# Shaping an antibody interface against an ArsR family regulator

The target is an ArsR family transcriptional regulator from the Sulfolobaceae, possibly a single domain of the full protein. Its binding site combines a helical face with an adjoining pair of strands and the loop between them.

Target sequence: MNNKLREKIIEILKNRDMTSEEIMKEILKTSTEFSPMEFRETLADLVREGIIEKYPVYENKKFYFKLKKNFVPQF

The binder is an antibody Fv with heavy (HC) and light (LC) chains, each numbered sequentially along the sequence shown. Residues without a chain label belong to the target.

Starting design: VH: QVQLQQPGAELVMPGASVKLSCKASGYTFTVAQMHWVKQRPGEGLEWIGEIFPQNGSTNDNQKFKGKATLTVDKSSSTAYMQLSSLTSEDSAVYYCAREDRFFDDGIPMDYWGQGTSVTVSS VL: DIQMTQSPSSLSASLGGKVTITCKASQDISNRLAWYQHKPGKGPRLLIHYASNLQPGIPSRFSGSGSGRDYSFSISNLEPVDIATYYCLQAHSTDTFGAGTKLELK

All structures and binding outcomes here come from computation, not experiment. Each variant is built on, and compared with, the best design so far, called the current lead.

## CDR-H3 and the surrounding loops

The first variant changes HC Phe103 to Tyr, and the predicted result is a large loss of binding. In the starting design, this CDR-H3 ring rests against Ser20, Phe39 and Arg40 on the helical face. Tyrosine adds only a hydroxyl, yet no reliable complex can be modelled. The site may lack room for that group, or a partner to hydrogen-bond with it.

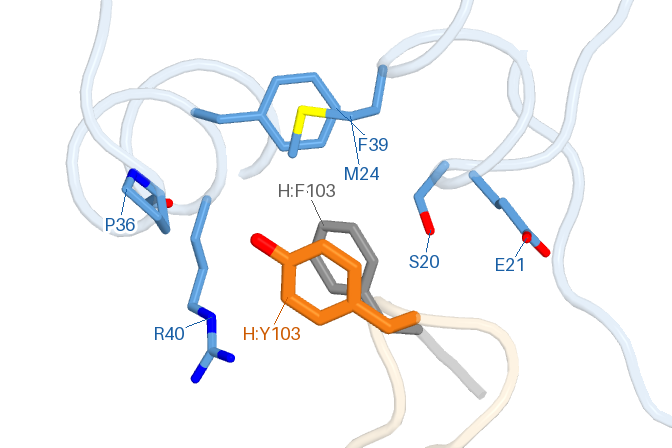
HC Phe103 to Tyr near target Ser20, Phe39 and Arg40, with the old side chain gray, the new one orange and target residues blue. These views use one predicted model apiece and draw its polar contacts as dashes; only those that persist from model to model count as bonds in the text.

Relative to the current lead, HC Ile51 to Pro with HC Asp104 to Gly gives a much poorer predicted binder. HC Ile51, in CDR-H2, only grazes target Tyr58, whereas HC Asp104, in CDR-H3, forms a salt bridge with Lys62 and a backbone hydrogen bond to Glu21. The variant has no dependable pose. Proline restricts the backbone and glycine loosens it while removing the charge, so either could be responsible.

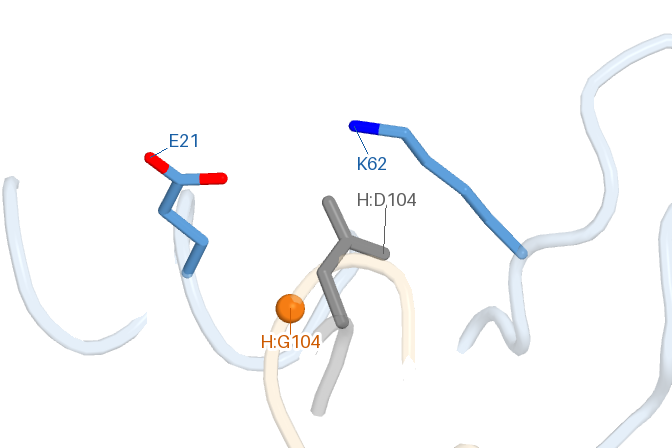
HC Asp104 to Gly beside target Glu21 and Lys62.

Following HC Thr58 to Trp, HC Asn59 to Ile, HC Asp104 to Trp and LC His92 to Tyr, the Fv is expected to bind far less tightly. In the lead, HC Asn59 lies against target Tyr58, while HC Thr58 in CDR-H2 and LC His92 in CDR-L3 are peripheral. The mutations add considerable bulk and again remove the charge that pairs with Lys62, but without a credible complex the cause remains open.

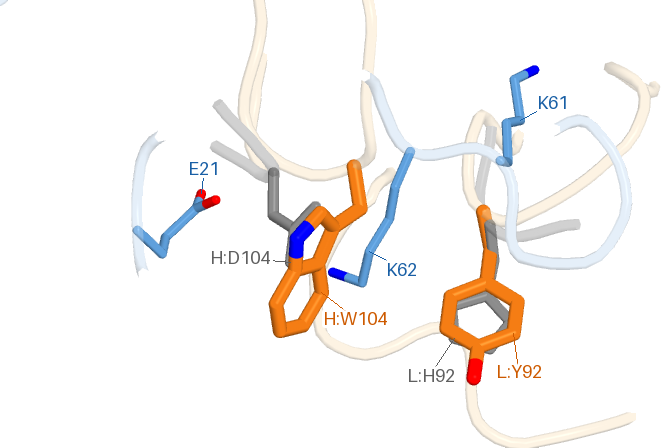
HC Asp104 to Trp and LC His92 to Tyr near target Glu21, Lys61 and Lys62, with the variant laid onto the earlier design's pose.

The computed verdict on HC Glu50 to Phe with HC Phe102 to Met is a large loss. HC Glu50, in CDR-H2, contacts target Tyr58. HC Phe102, in CDR-H3, sits between helix and strands among Leu43, Ala44, Val47, Lys54 and Phe65. Flexible methionine may fill this largely hydrophobic pocket less well than a flat ring, although the variant's placement is uncertain and neither mutation is isolated.

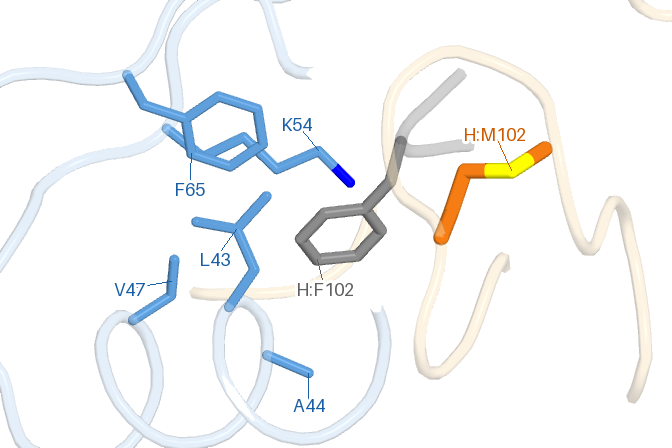
HC Phe102 to Met among target Leu43, Ala44, Val47, Lys54 and Phe65.

Combining HC Gln33 to Met, HC Ser57 to Phe, HC Phe102 to Trp and LC Asp95 to Gln makes a far poorer predicted binder. In the lead, HC Gln33 (CDR-H1) and the backbone of HC Ser57 (CDR-H2) hydrogen-bond to target Tyr58, and LC Asp95 (CDR-L3) forms a salt bridge with Lys61. No convincing pose emerges. Crowding the pocket with tryptophan and neutralising the LC charge are both plausible causes.

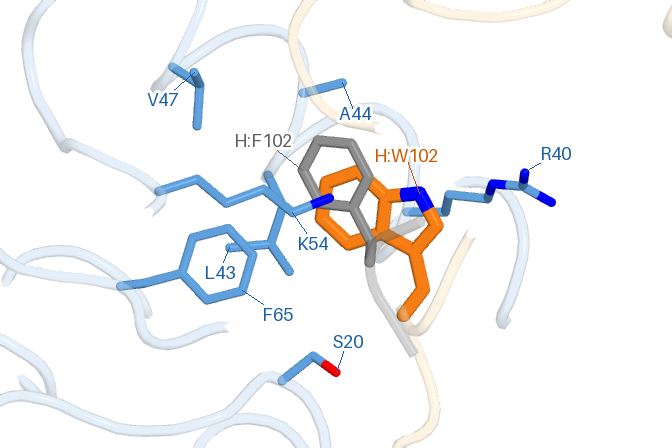
HC Phe102 to Trp near target Leu43, Val47, Lys54 and Phe65.

## The strand and loop around target Tyr58

With HC Gln33 to Met alone, the Fv is predicted to bind more tightly, and this variant replaces the starting design as the current lead. Glutamine hydrogen-bonded to target Tyr58 and lay against Phe63. Methionine gives up that bond and settles against Pro56, Tyr58 and Phe63, while HC Ser57 gains a hydrogen bond to the same tyrosine. A nonpolar side chain probably suits this cluster of rings better than an amide does.

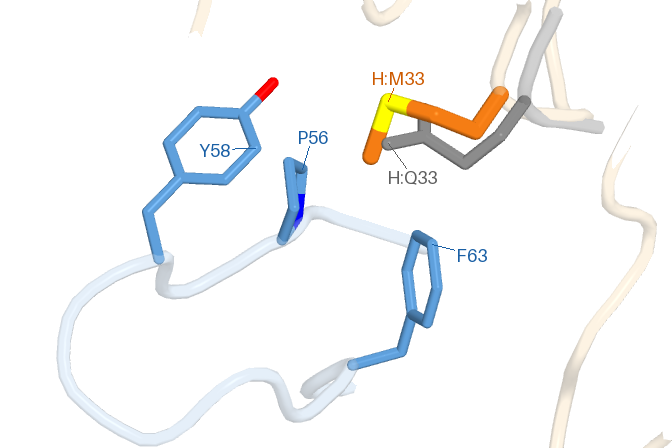
HC Gln33 to Met against target Pro56, Tyr58 and Phe63.

The prediction for HC Ser57 to Gly, HC Thr58 to Ile, HC Asp105 to Glu and LC Thr94 to Val is a large loss. Glycine removes the serine hydroxyl beside target Tyr58, and glutamate lengthens the CDR-H3 side chain that forms a salt bridge with Arg40. The two threonines make only marginal contact, LC Thr94 with Lys61. The complex cannot be modelled with confidence, so these effects cannot be separated.

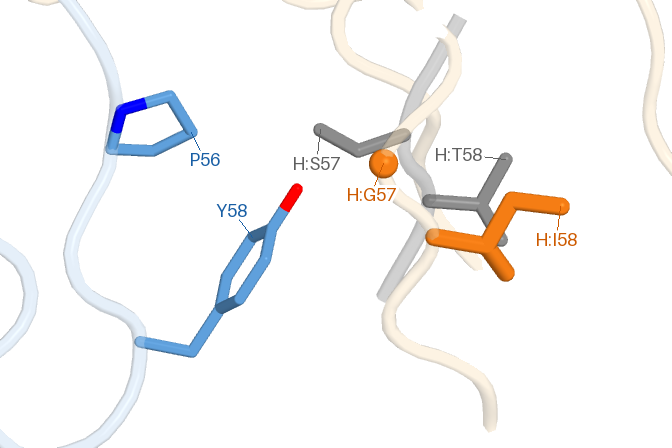
HC Ser57 to Gly and HC Thr58 to Ile near target Pro56 and Tyr58.

Against the current lead, HC Ser57 to Gly, HC Thr58 to Val, HC Asn59 to Phe and HC Asp104 to Ser yield a much weaker predicted binder. Again there is no trustworthy pose. The set rebuilds the CDR-H2 stretch facing target Tyr58 and removes the acidic partner of Lys62. Every replacement of HC Asp104 so far accompanies a loss, but always alongside other mutations.

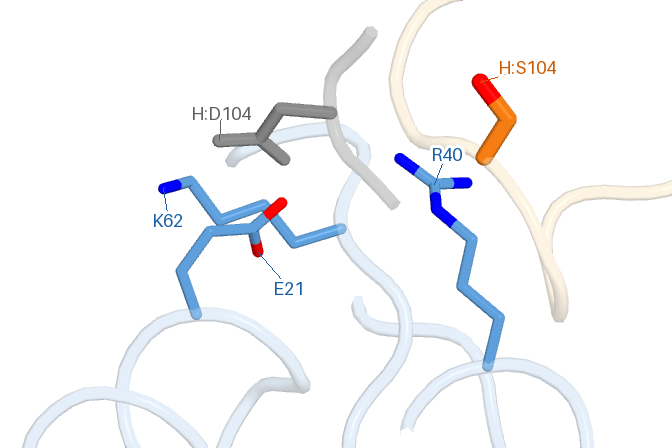
HC Asp104 to Ser near target Glu21, Arg40 and Lys62, with the variant laid onto the earlier design's pose.

After HC Phe52 to Tyr, the Fv is expected to bind far less tightly. This CDR-H2 ring covers Lys54, Tyr55, Pro56 and Phe63. Tyrosine adds a hydrogen bond to the Lys54 backbone but leaves Tyr55. Elsewhere, HC Met33 loses Pro56, and hydrogen bonds from HC Arg101 to Lys61 and from HC Asp104 to Glu21 disappear. In this setting, accommodating the hydroxyl seems to disturb more than it adds.

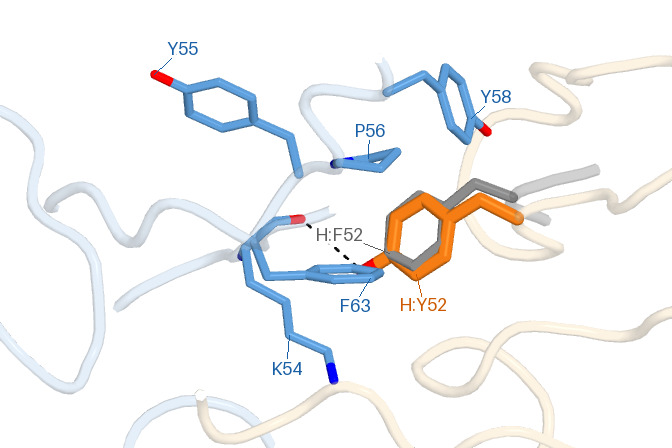
HC Phe52 to Tyr beside target Lys54, Tyr55, Pro56 and Phe63.

## CDR-H1 and CDR-H2 across helix and strand

The computed outcome of HC Val31 to Glu, HC Ala32 to Tyr, HC Phe52 to Tyr and HC Gln54 to Gly is a gain, and all four pass into the new lead. In CDR-H1, HC Glu31 keeps the backbone hydrogen bond to Lys54 but gives up valine's contact with Val47, and HC Tyr32 just reaches Arg40. HC Gly54 drops a faint CDR-H2 contact, while HC Tyr52 lies against Lys54, Pro56 and Phe63.

CDR-H3 also adjusts: HC Asp100 gains a salt bridge with Arg40, and HC Arg101 trades hydrogen bonds for packing against Lys61 and Lys62. No single mutation can be credited, but the effect of tyrosine at HC position 52 appears to depend on its neighbours.

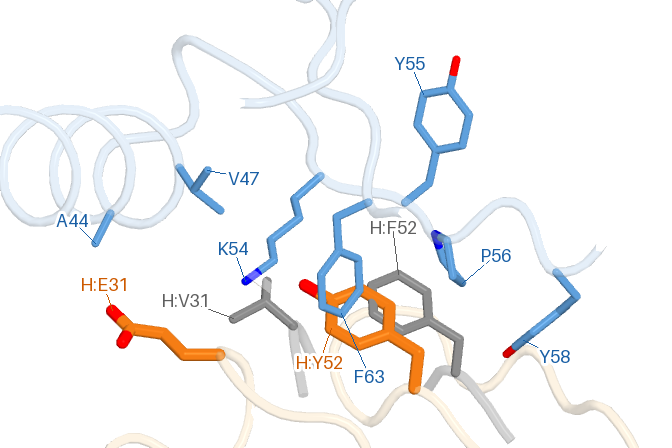
HC Phe52 to Tyr and HC Val31 to Glu near target Val47, Lys54, Pro56 and Phe63.

Compared with this lead, HC Thr58 to Ile with HC Asn59 to Gly gives a far poorer predicted binder. Isoleucine makes no lasting contact, and glycine loses most of the asparagine's packing against target Tyr58. HC Ser57 picks up Pro56 but loses a hydrogen bond to the tyrosine, and LC Ala91 loses its backbone bond to Lys61. Weaker support for the target loop is a likely explanation.

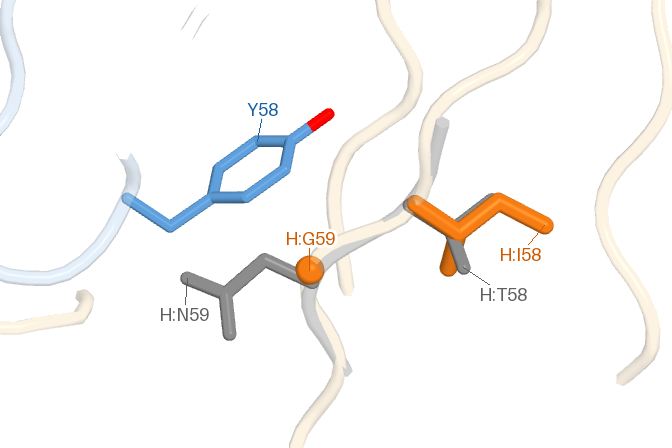
HC Asn59 to Gly and HC Thr58 to Ile beside target Tyr58.

Following HC Glu31 to Trp and HC Thr58 to Tyr, the Fv is predicted to bind more tightly, and both mutations are carried forward. Glutamate offered only the backbone hydrogen bond to Lys54. Tryptophan keeps it and spreads its ring over Ala44, Val47, Arg48 and Lys54. HC Phe102 regains Ala44 and Val47, and HC Tyr52 exchanges packing on Lys54 for a hydrogen bond, although the HC Asp100 salt bridge and HC Phe102's backbone bond to Ser20 are lost. Because HC Tyr58 stays peripheral, covering the helix is the likelier source of the gain, though it is not tested alone.

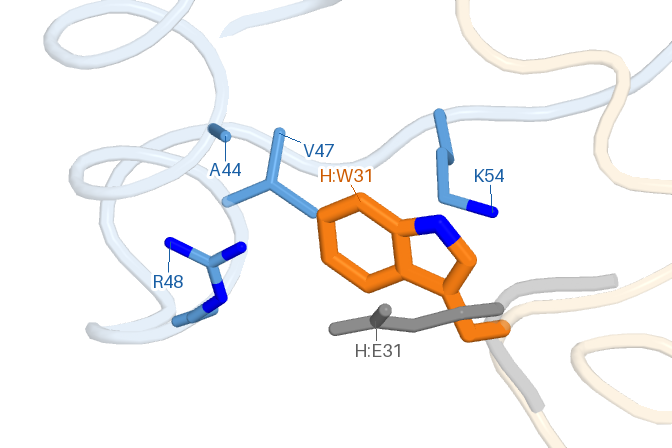
HC Glu31 to Trp against target Ala44, Val47, Arg48 and Lys54, with the old binder laid onto the new pose.

## Contacts with target Tyr58, Lys61 and Phe63

For HC Glu50 to Ser, the prediction is a large loss. Glutamate lies against target Tyr58, which the shorter serine scarcely reaches. Side-chain length probably matters here, although the lost negative charge may also count near this lysine-rich surface.

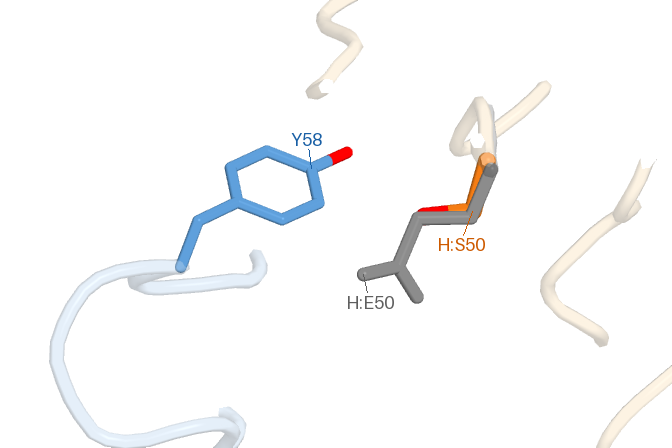
HC Glu50 to Ser beside target Tyr58.

HC Arg101 to Lys with LC Ala91 to Gln makes a poorer predicted binder than the current lead. In CDR-H3, arginine rests against Lys61 and Phe63, despite sharing the former's positive charge. Lysine keeps that unfavorable pairing but packs only against Phe63. In CDR-L3, glutamine loses the backbone hydrogen bond that alanine made to Lys61. Both mutations loosen contact with this residue, so either may contribute.

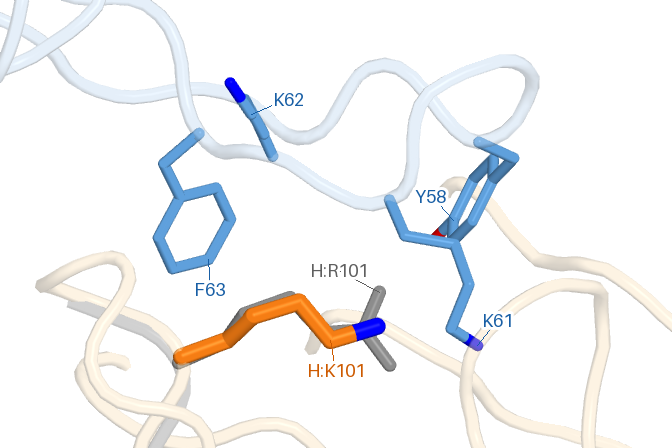
HC Arg101 to Lys near target Lys61 and Phe63.

With HC Arg101 to Leu, the Fv is expected to bind far less tightly. Leucine still contacts Lys61 and Phe63 and removes the like-charge pairing, and HC Glu50 gains a salt bridge with Lys61. These local changes do not explain the loss. More distant shifts may contribute, as HC Trp31 leaves Arg48 for Phe65, HC Phe102 leaves Ala44 and HC Tyr52 loses its hydrogen bond to Lys54.

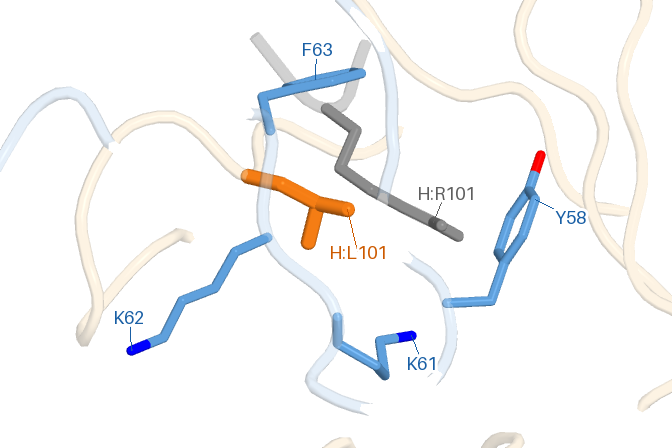
HC Arg101 to Leu near target Lys61 and Phe63.

## What the target asks of a binder

The best design carries HC Trp31, Tyr32, Met33, Tyr52, Gly54 and Tyr58, with the LC unchanged. Its interface is modelled with confidence, and it is predicted to bind far better than the starting design.

Final design: VH: QVQLQQPGAELVMPGASVKLSCKASGYTFTWYMMHWVKQRPGEGLEWIGEIYPGNGSYNDNQKFKGKATLTVDKSSSTAYMQLSSLTSEDSAVYYCAREDRFFDDGIPMDYWGQGTSVTVSS VL: DIQMTQSPSSLSASLGGKVTITCKASQDISNRLAWYQHKPGKGPRLLIHYASNLQPGIPSRFSGSGSGRDYSFSISNLEPVDIATYYCLQAHSTDTFGAGTKLELK

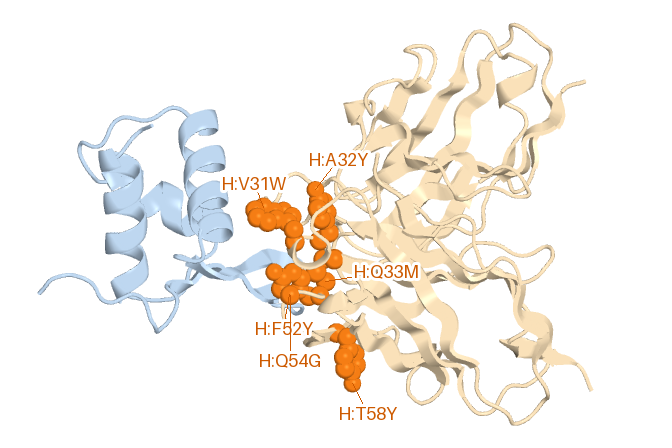
The whole final complex, with the target pale blue, the binder pale orange and side chains that differ from the start as orange spheres.

On the helical face, the predictions favor aromatic side chains: HC Trp31 over Ala44, Val47 and Arg48, HC Phe102 in the pocket by Leu43 and Phe65, and HC Phe103 against Ser20 and Arg40. Along the strands and loop, they favor nonpolar HC Met33 and a ring at HC position 52 against Phe63, with HC Glu50, Ser57 and Asn59 surrounding target Tyr58. The best design also keeps HC Arg101 against Lys61 and Phe63, acidic partners for Arg40 (HC Asp105) and Lys61 (LC Asp95), and LC backbone hydrogen bonds to Lys61.

The predictions argue most directly against adding a hydroxyl at HC position 103, shortening HC Glu50 to serine, replacing HC Arg101 with leucine, and introducing HC Tyr52 without changes around it. Replacements of HC Ser57, Asn59, Phe102 and Asp104 also fare badly, but only combinations are tested, so the case for preserving each is less certain.